The starting design is a 64-residue minibinder that lays two helices against the strands and neighbouring loops of its target, protein ApaG from Shewanella sp.

Target sequence: MSALDDSIRVEVKTEYIEQQSSPEDQKYLFSYTITIINLGEQAAKLETRHWIITDANGKISEVQGAGVVGETPTIPPNTAYQYTSGTVLDTPLGIMYGTYGMVSESGEHFKATIKPFRLALPGLLH

Starting design: QKEFTEEEYKEILELFLAVLKEEIEEIAAKKIKSKADKRAYAYTLKVYNRRLKNYKKGKYGAFQ

In silico complex, binder last:
């Protein structure tokens, strides 16, 4: 793990979106707000994302793609980039984790790790 | 849609169990006050025990 890998801190806040969920149809919508903090000395560009999502039944979904929310942001030193996105689970409890593919301003490629976080109904999160 | 290998199912289930175990232990160390929190804890524990039982039987996938 390079020093660049440790330069990016990722914080997550989740929310269950009751109004757009349908438990009778086994559809539980969650939003996640990601704050990506650059603690390093170089600007870093987010180029790709890779998510693993699994639920209480063991269903696994994998998401890979360019950018986040249609952007490939460059995050200057000592700043943060924040975005909100969402996912739908078949169950009221699951976890999500992954990586961002990053490029430093010096051209070095590295990964920022997102530690596993829970997606759960209210009460499960309290 | 990607088909996951048995090893991938196992590794992901191990991570899922670890995350739930940490949550269960954190809640158990605190005094739970509300009925909603008690129900959420009970549900989390139920899921954990069911998935752990399947894990010990070598059943890692999404099916019962």
């Amino acid at each position: 793990m390079s020093a660049l890998d440790d330069s990016i801190r990722v914080e997550v806040k989740t929310e269950y979106i009751e109004q757009q969920s349908s438990p009778e149809d086994q559809k539980y919508l969650f939003s996640y707000t990601i704050t990506i903090i650059n603690l390093g000395e170089q600007a870093a560009k987010l180029e790709t994302r890779h998510w693993i999502i699994t639920d209480a039944n063991g269903k696994i979904s994998e998401v890979q793609g360019a950018g986040v929310v249609g952007e490939t942001p460059t995050i200057p030193p000592n700043t943060a980039y924040q975005y909100t996105s969402g996912t739908v689970l078949d169950t009221p409890l699951g976890i999500m984790y992954g990586t961002y593919g990053m490029v430093s301003e010096s051209g070095e490629h590295f990964k920022a790790t997102i530690k596993p976080f829970r997606l759960a109904l209210p009460g499960l999160l309290h | 849609q990607k088909e996951f290998t048995e090893e991938e199912y196992k590794e992901i289930l191990e991570l899922f169990l670890a995350v739930l175990k940490e949550e269960i232990e954190e809640i158990a160390a605190k005094k739970i006050k509300s009925k909603a929190d008690k129900r959420a804890y009970a549900y989390t524990l139920k899921v954990y025990n069911r998935r752990l039982k399947n894990y010990k039987k070598g059943k890692y996938g999404a099916f019962q």

The binder's first helix sets Ile12, Phe16 and Val19 against a stretch of target that includes Ile52, Thr54 and Ile95. Its second helix brings Tyr43 and Val47 to the target's Leu93. All structures and outcomes here are computed, and none is measured in the laboratory.

Is changing the binder's threonine 44 to tyrosine likely to hurt the interaction? Yes, it is predicted to hurt. On the second helix, Thr44 only grazes the target's Leu93 and Leu124, whereas the larger tyrosine rests against Leu93 and hydrogen bonds to the target's His126. These added contacts do not explain the setback, and threonine stays.

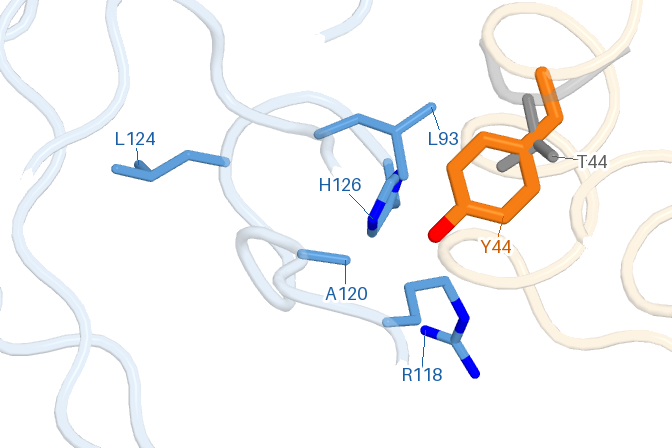
Threonine 44 to tyrosine, with the old side chain in gray, the new one in orange and target residues, including Leu93, Leu124 and His126, in blue. These views use one predicted model apiece and draw its polar contacts as dashes; the discussion ignores those that don't recur across predictions.

Does binding survive the change of isoleucine 12 to methionine intact? No, predicted binding weakens. Ile12 sits against the target's Ile52, Thr54 and Ile60, and methionine keeps only Ile60. A compact, branched side chain probably fills this patch better than a long, flexible one, and isoleucine is retained.

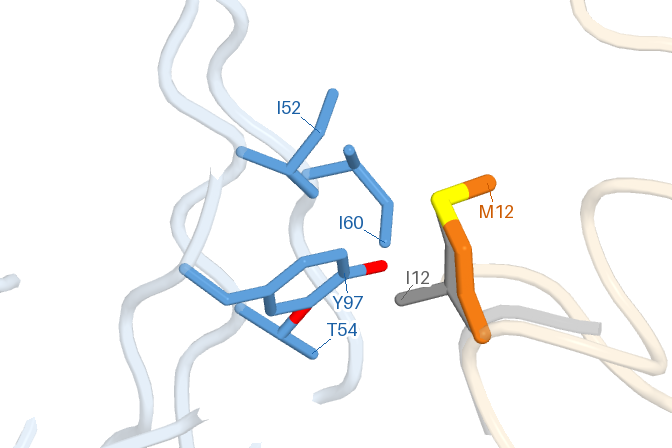
Isoleucine 12 to methionine, beside the target's Ile52, Thr54, Ile60 and Tyr97.

Imagine a mutant that differs from the best design so far only by aspartate 37 to serine. How would its affinity compare? Predicted affinity is roughly unchanged. Asp37, on the second helix, brushes the target's Gly123, while serine hydrogen bonds to the target's His126. A bond to the very end of a chain may be worth little, and the mutation is not kept.

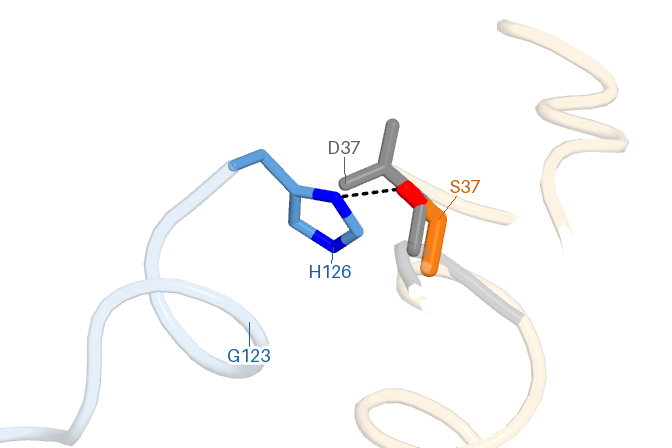
Aspartate 37 to serine, with the target's Gly123 and His126.

With glycine 61 changed to alanine, would the binder hold on more firmly? No, the modelled hold is about as firm as before. This loop glycine lightly touches the target's Asn57 and Gly58, and alanine's extra methyl group finds no lasting partner. Glycine remains.

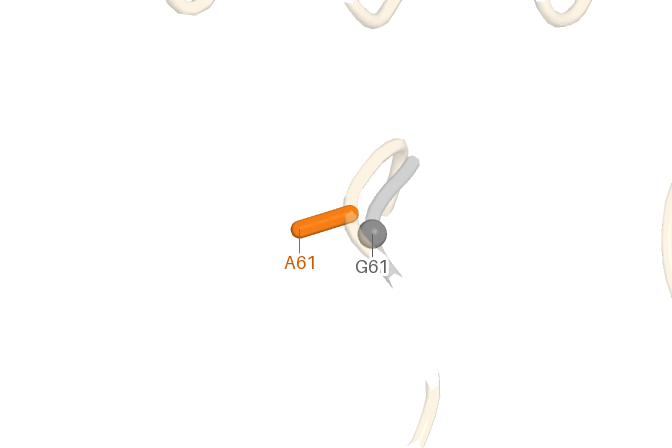
Glycine 61 to alanine, with no target residue near enough to be drawn.

What is the expected affinity change for leucine 15 to lysine? An increase. Both side chains reach from the first helix to the target's Tyr97 and Pro116. Lysine's hydrocarbon stem can lie against such rings while its charged tip stays in water, though the unchanged contacts leave the gain unexplained. This mutant becomes the best design so far.

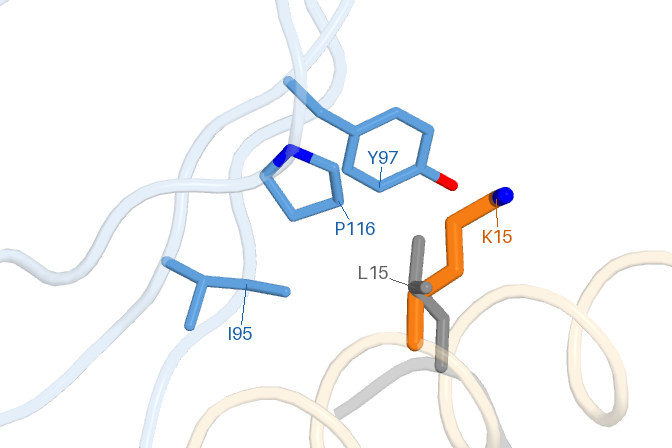
Leucine 15 to lysine, near the target's Ile95, Tyr97 and Pro116.

With Lys15 in the binder, is isoleucine 12 to methionine likely to harm the interaction? Yes, predicted binding falls. Methionine this time reaches the target's Ile52 and Ile60 but again misses Thr54. The repeated result suggests that shape matters here as well as hydrophobicity, and isoleucine stays.

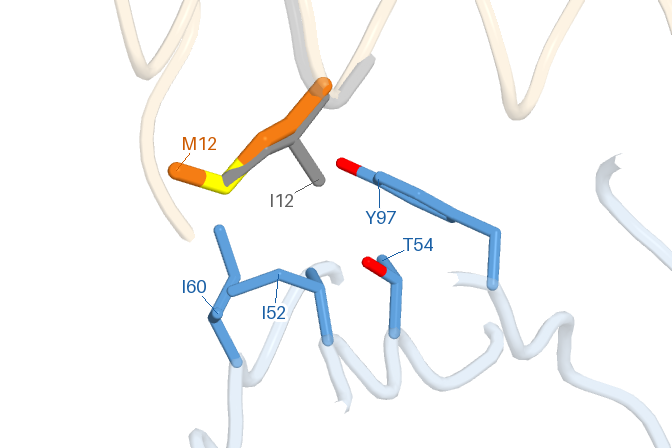
Isoleucine 12 to methionine, with the target's Ile52, Thr54 and Ile60 around it.

Does binding come through the change of tyrosine 43 to phenylalanine intact? No, it weakens in the prediction. Either ring lies against Pro92 and Leu93 of the target. The mutation removes only a hydroxyl group, which therefore seems to matter, although the contacts do not show why. Tyrosine is kept.

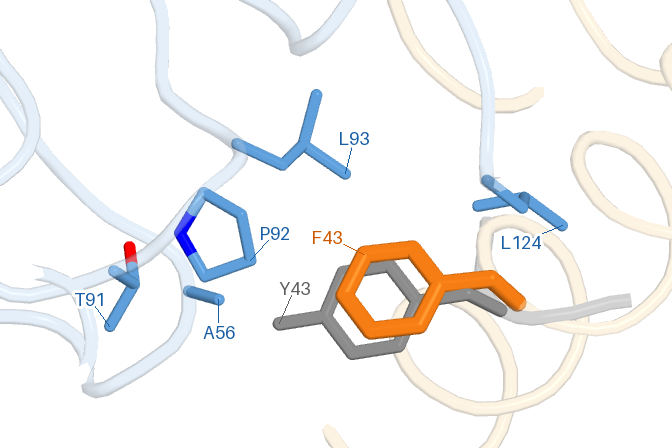
Tyrosine 43 to phenylalanine, beside the target's Thr91, Pro92 and Leu93.

Suppose the only mutation is tyrosine 43 to leucine. How would affinity compare with the best design so far? It is computed to be lower. Where tyrosine covers the target's Pro92 and Leu93, the shorter leucine just skims Pro92. It probably lacks the reach and flat face for this patch, and like phenylalanine it has no hydroxyl. Tyrosine again stays.

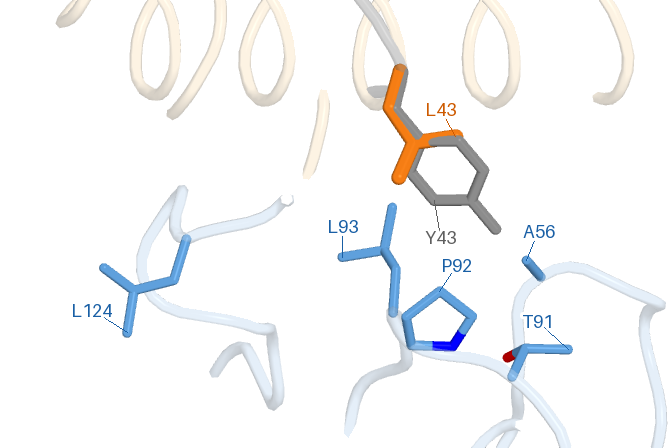
Tyrosine 43 to leucine, beside the target's Thr91, Pro92 and Leu93.

Would changing phenylalanine 16 to leucine give a firmer grip? No, the predicted grip is looser. From the middle of the first helix, Phe16 spans the target's Thr54, Asp55, Gly94 and Ile95, while leucine reaches only Ile95. The binder's Val19 also loses touch with the target's Arg118. The broad ring appears to bridge these strands as leucine cannot, and it is retained.

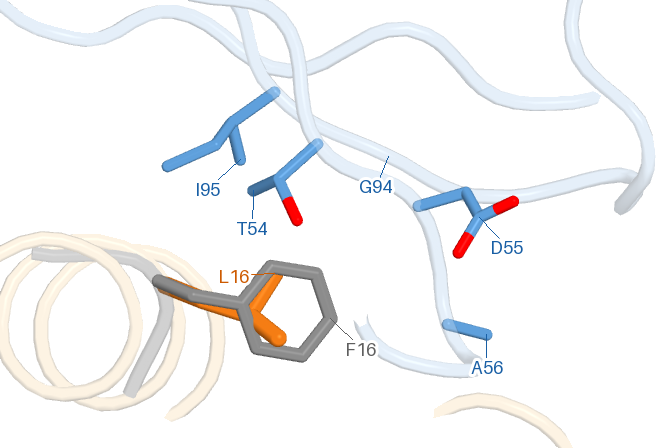
Phenylalanine 16 to leucine, among the target's Thr54, Asp55, Ala56, Gly94 and Ile95.

What affinity change is expected from glutamate 23 to tyrosine together with alanine 62 to proline? A rise. Glu23 forms a salt bridge with the target's Arg118. Tyrosine gives up that bridge but lies against both Arg118 and the target's Ala120, while the binder's Glu26 takes over the charge pairing.

In the binder's tail, Ala62 only grazes the target's Asn57, Gly58 and Lys59. Proline settles onto Gly58, and the binder's Phe63 gains a backbone hydrogen bond to Asn57, perhaps because proline stiffens the loop. Neither mutation can be credited alone, and both are carried forward in the new best design so far.

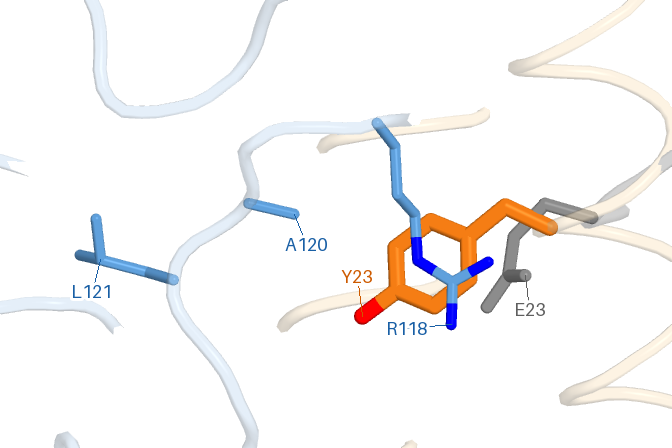
Glutamate 23 to tyrosine, with the target's Arg118, Ala120 and Leu121.

Is lysine 35 to glutamate likely to hurt the interaction? No, predicted binding stays about the same. Neither side chain at this second-helix position keeps in contact with the target, which is probably why reversing the charge matters so little. Lysine remains.

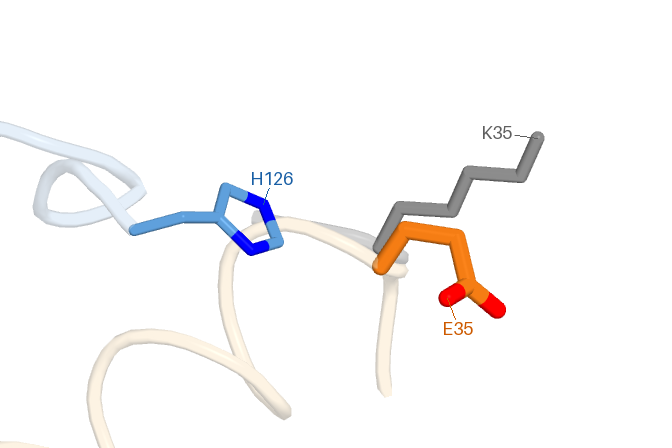
Lysine 35 to glutamate, with the target's His126.

Does binding survive valine 19 to isoleucine combined with alanine 36 to leucine? Not quite intact, as it is predicted to weaken slightly. Isoleucine meets the same target residues as valine: Ile95, Pro116 and Arg118. Leucine, like alanine, only brushes the target's loop at Gly123. Meanwhile the binder's Tyr23 shifts from the target's Ala120 to its Leu124. The small loss cannot be assigned to either mutation, and both are dropped.

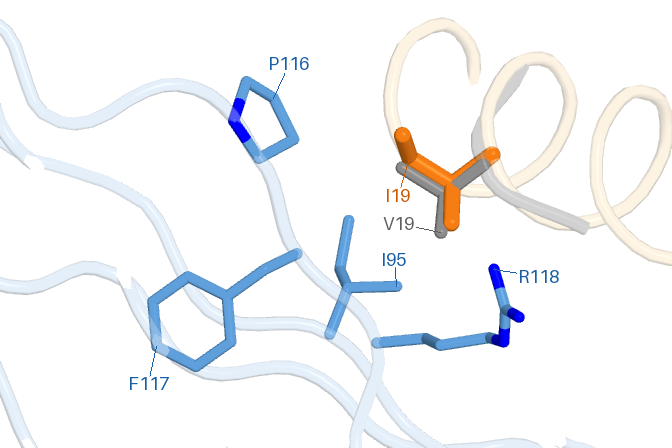
Valine 19 to isoleucine, near the target's Ile95, Pro116, Phe117 and Arg118.

Picture the best design so far with just lysine 35 changed to leucine. How would its affinity compare? Modelled affinity is comparable. Leucine finds no lasting target partner either, so a hydrophobic side chain seems to have nothing to bury itself against here. The mutation is set aside.

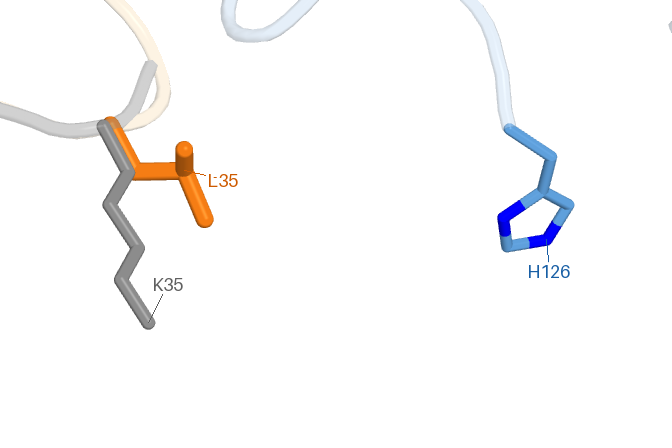
Lysine 35 to leucine, with the target's His126.

Would lysine 15 to valine, along with arginine 39 to serine, make the binder hold on more firmly? No, far less firmly in the prediction, and the binder sits differently on the target. Valine keeps lysine's contact with the target's Pro116 but loses Tyr97. On the second helix, Arg39 hydrogen bonds to the backbone of the target's Leu125 and leans on its His126, while serine holds on to nothing. Either mutation or both could be responsible, and neither is kept.

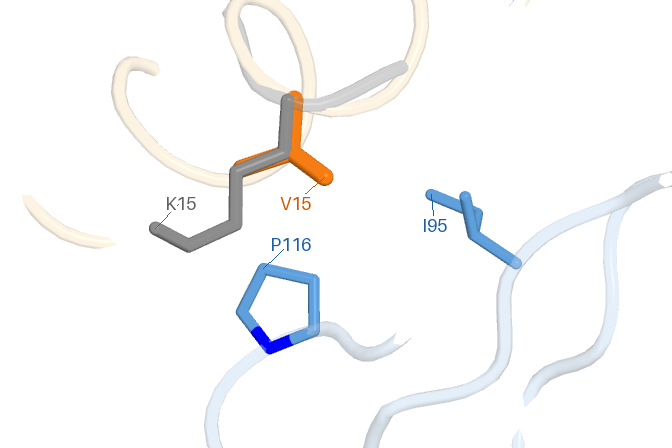
Lysine 15 to valine near the target's Ile95 and Pro116, with the old binder laid onto the new pose.

What is the expected affinity change for lysine 15 to proline? None to speak of. Although proline often disrupts helices, here it keeps lysine's contacts with the target's Tyr97 and Pro116. This suggests that the position does not need a positive charge. Lysine stays.

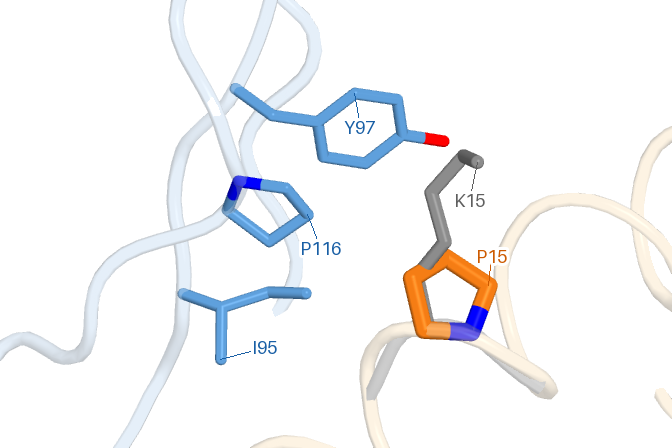
Lysine 15 to proline, near the target's Ile95, Tyr97 and Pro116.

Is lysine 2 to arginine likely to damage the interaction? No, it is predicted to help slightly. Lys2, in the binder's opening loop, pairs with the target's Glu62 in the starting design but has no stable partner in the best design so far. Arginine makes that salt bridge, perhaps because its broad charged tip meets a carboxylate more readily. The mutation is carried forward.

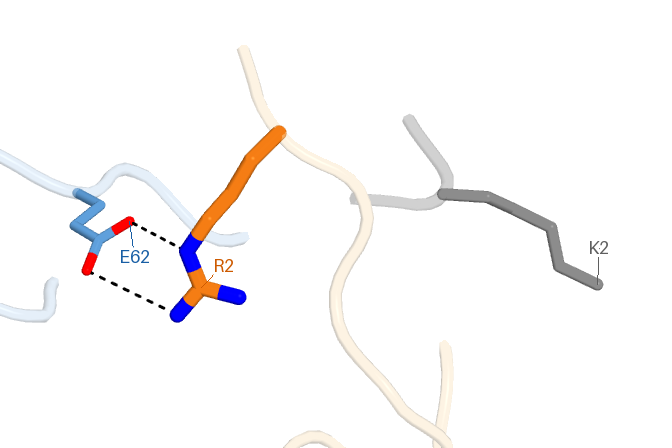
Lysine 2 to arginine beside the target's Glu62, with the old binder laid onto the new pose.

Does binding survive phenylalanine 4 to proline intact? Yes, predicted binding is about the same. Phe4 rests on the target's Ile60 and Glu62, whereas proline scarcely reaches Ile60. New hydrogen bonds may compensate, from the binder's Gln1 and Ala36 to the target backbone at Glu62 and Leu125 respectively. With no clear gain, phenylalanine is retained.

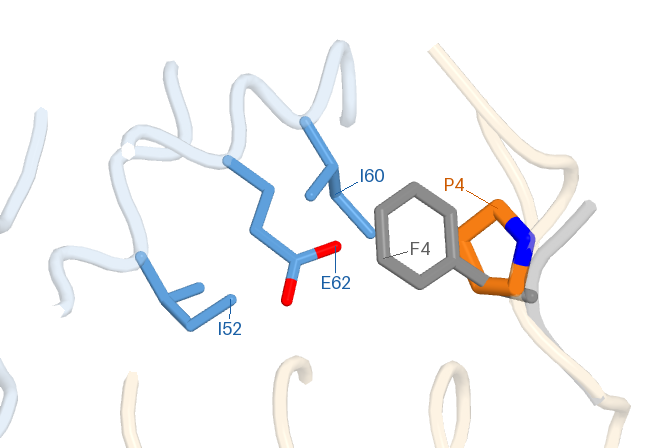
Phenylalanine 4 to proline, with the target's Ile52, Ile60 and Glu62.

The best design overall combines lysine 2 to arginine, leucine 15 to lysine, glutamate 23 to tyrosine and alanine 62 to proline. It is predicted to bind far better than the start, and its interface is modelled with confidence.

Final design: QREFTEEEYKEILEKFLAVLKEYIEEIAAKKIKSKADKRAYAYTLKVYNRRLKNYKKGKYGPFQ

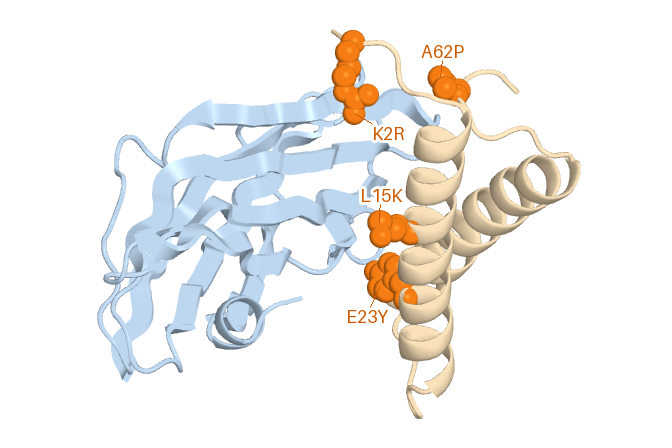
The whole final complex, with the target in pale blue, the binder in pale orange and the side chains that differ from the start as orange spheres.

Against this target, the predictions favor a well-fitted, largely hydrophobic centre: branched Ile12 on the target's Ile52, Thr54 and Ile60, aromatic Phe16 across its Thr54 and Ile95, and Tyr43, hydroxyl included, on its Pro92 and Leu93. At binder position 15, facing the target's Tyr97 and Pro116, lysine does better than leucine, and proline about as well as lysine. Around the edges, they favor the binder's Tyr23 and Pro62 taken together, with its Glu26 pairing with the target's Arg118, and give a slight advantage to Arg2 opposite the target's Glu62.

Binder positions 4, 35, 37 and 61 tolerate the mutations tried. The predictions argue against methionine at 12, leucine at 16, phenylalanine or leucine at 43 and tyrosine at 44, mildly against isoleucine at 19 paired with leucine at 36, and most strongly against valine at 15 paired with serine at 39.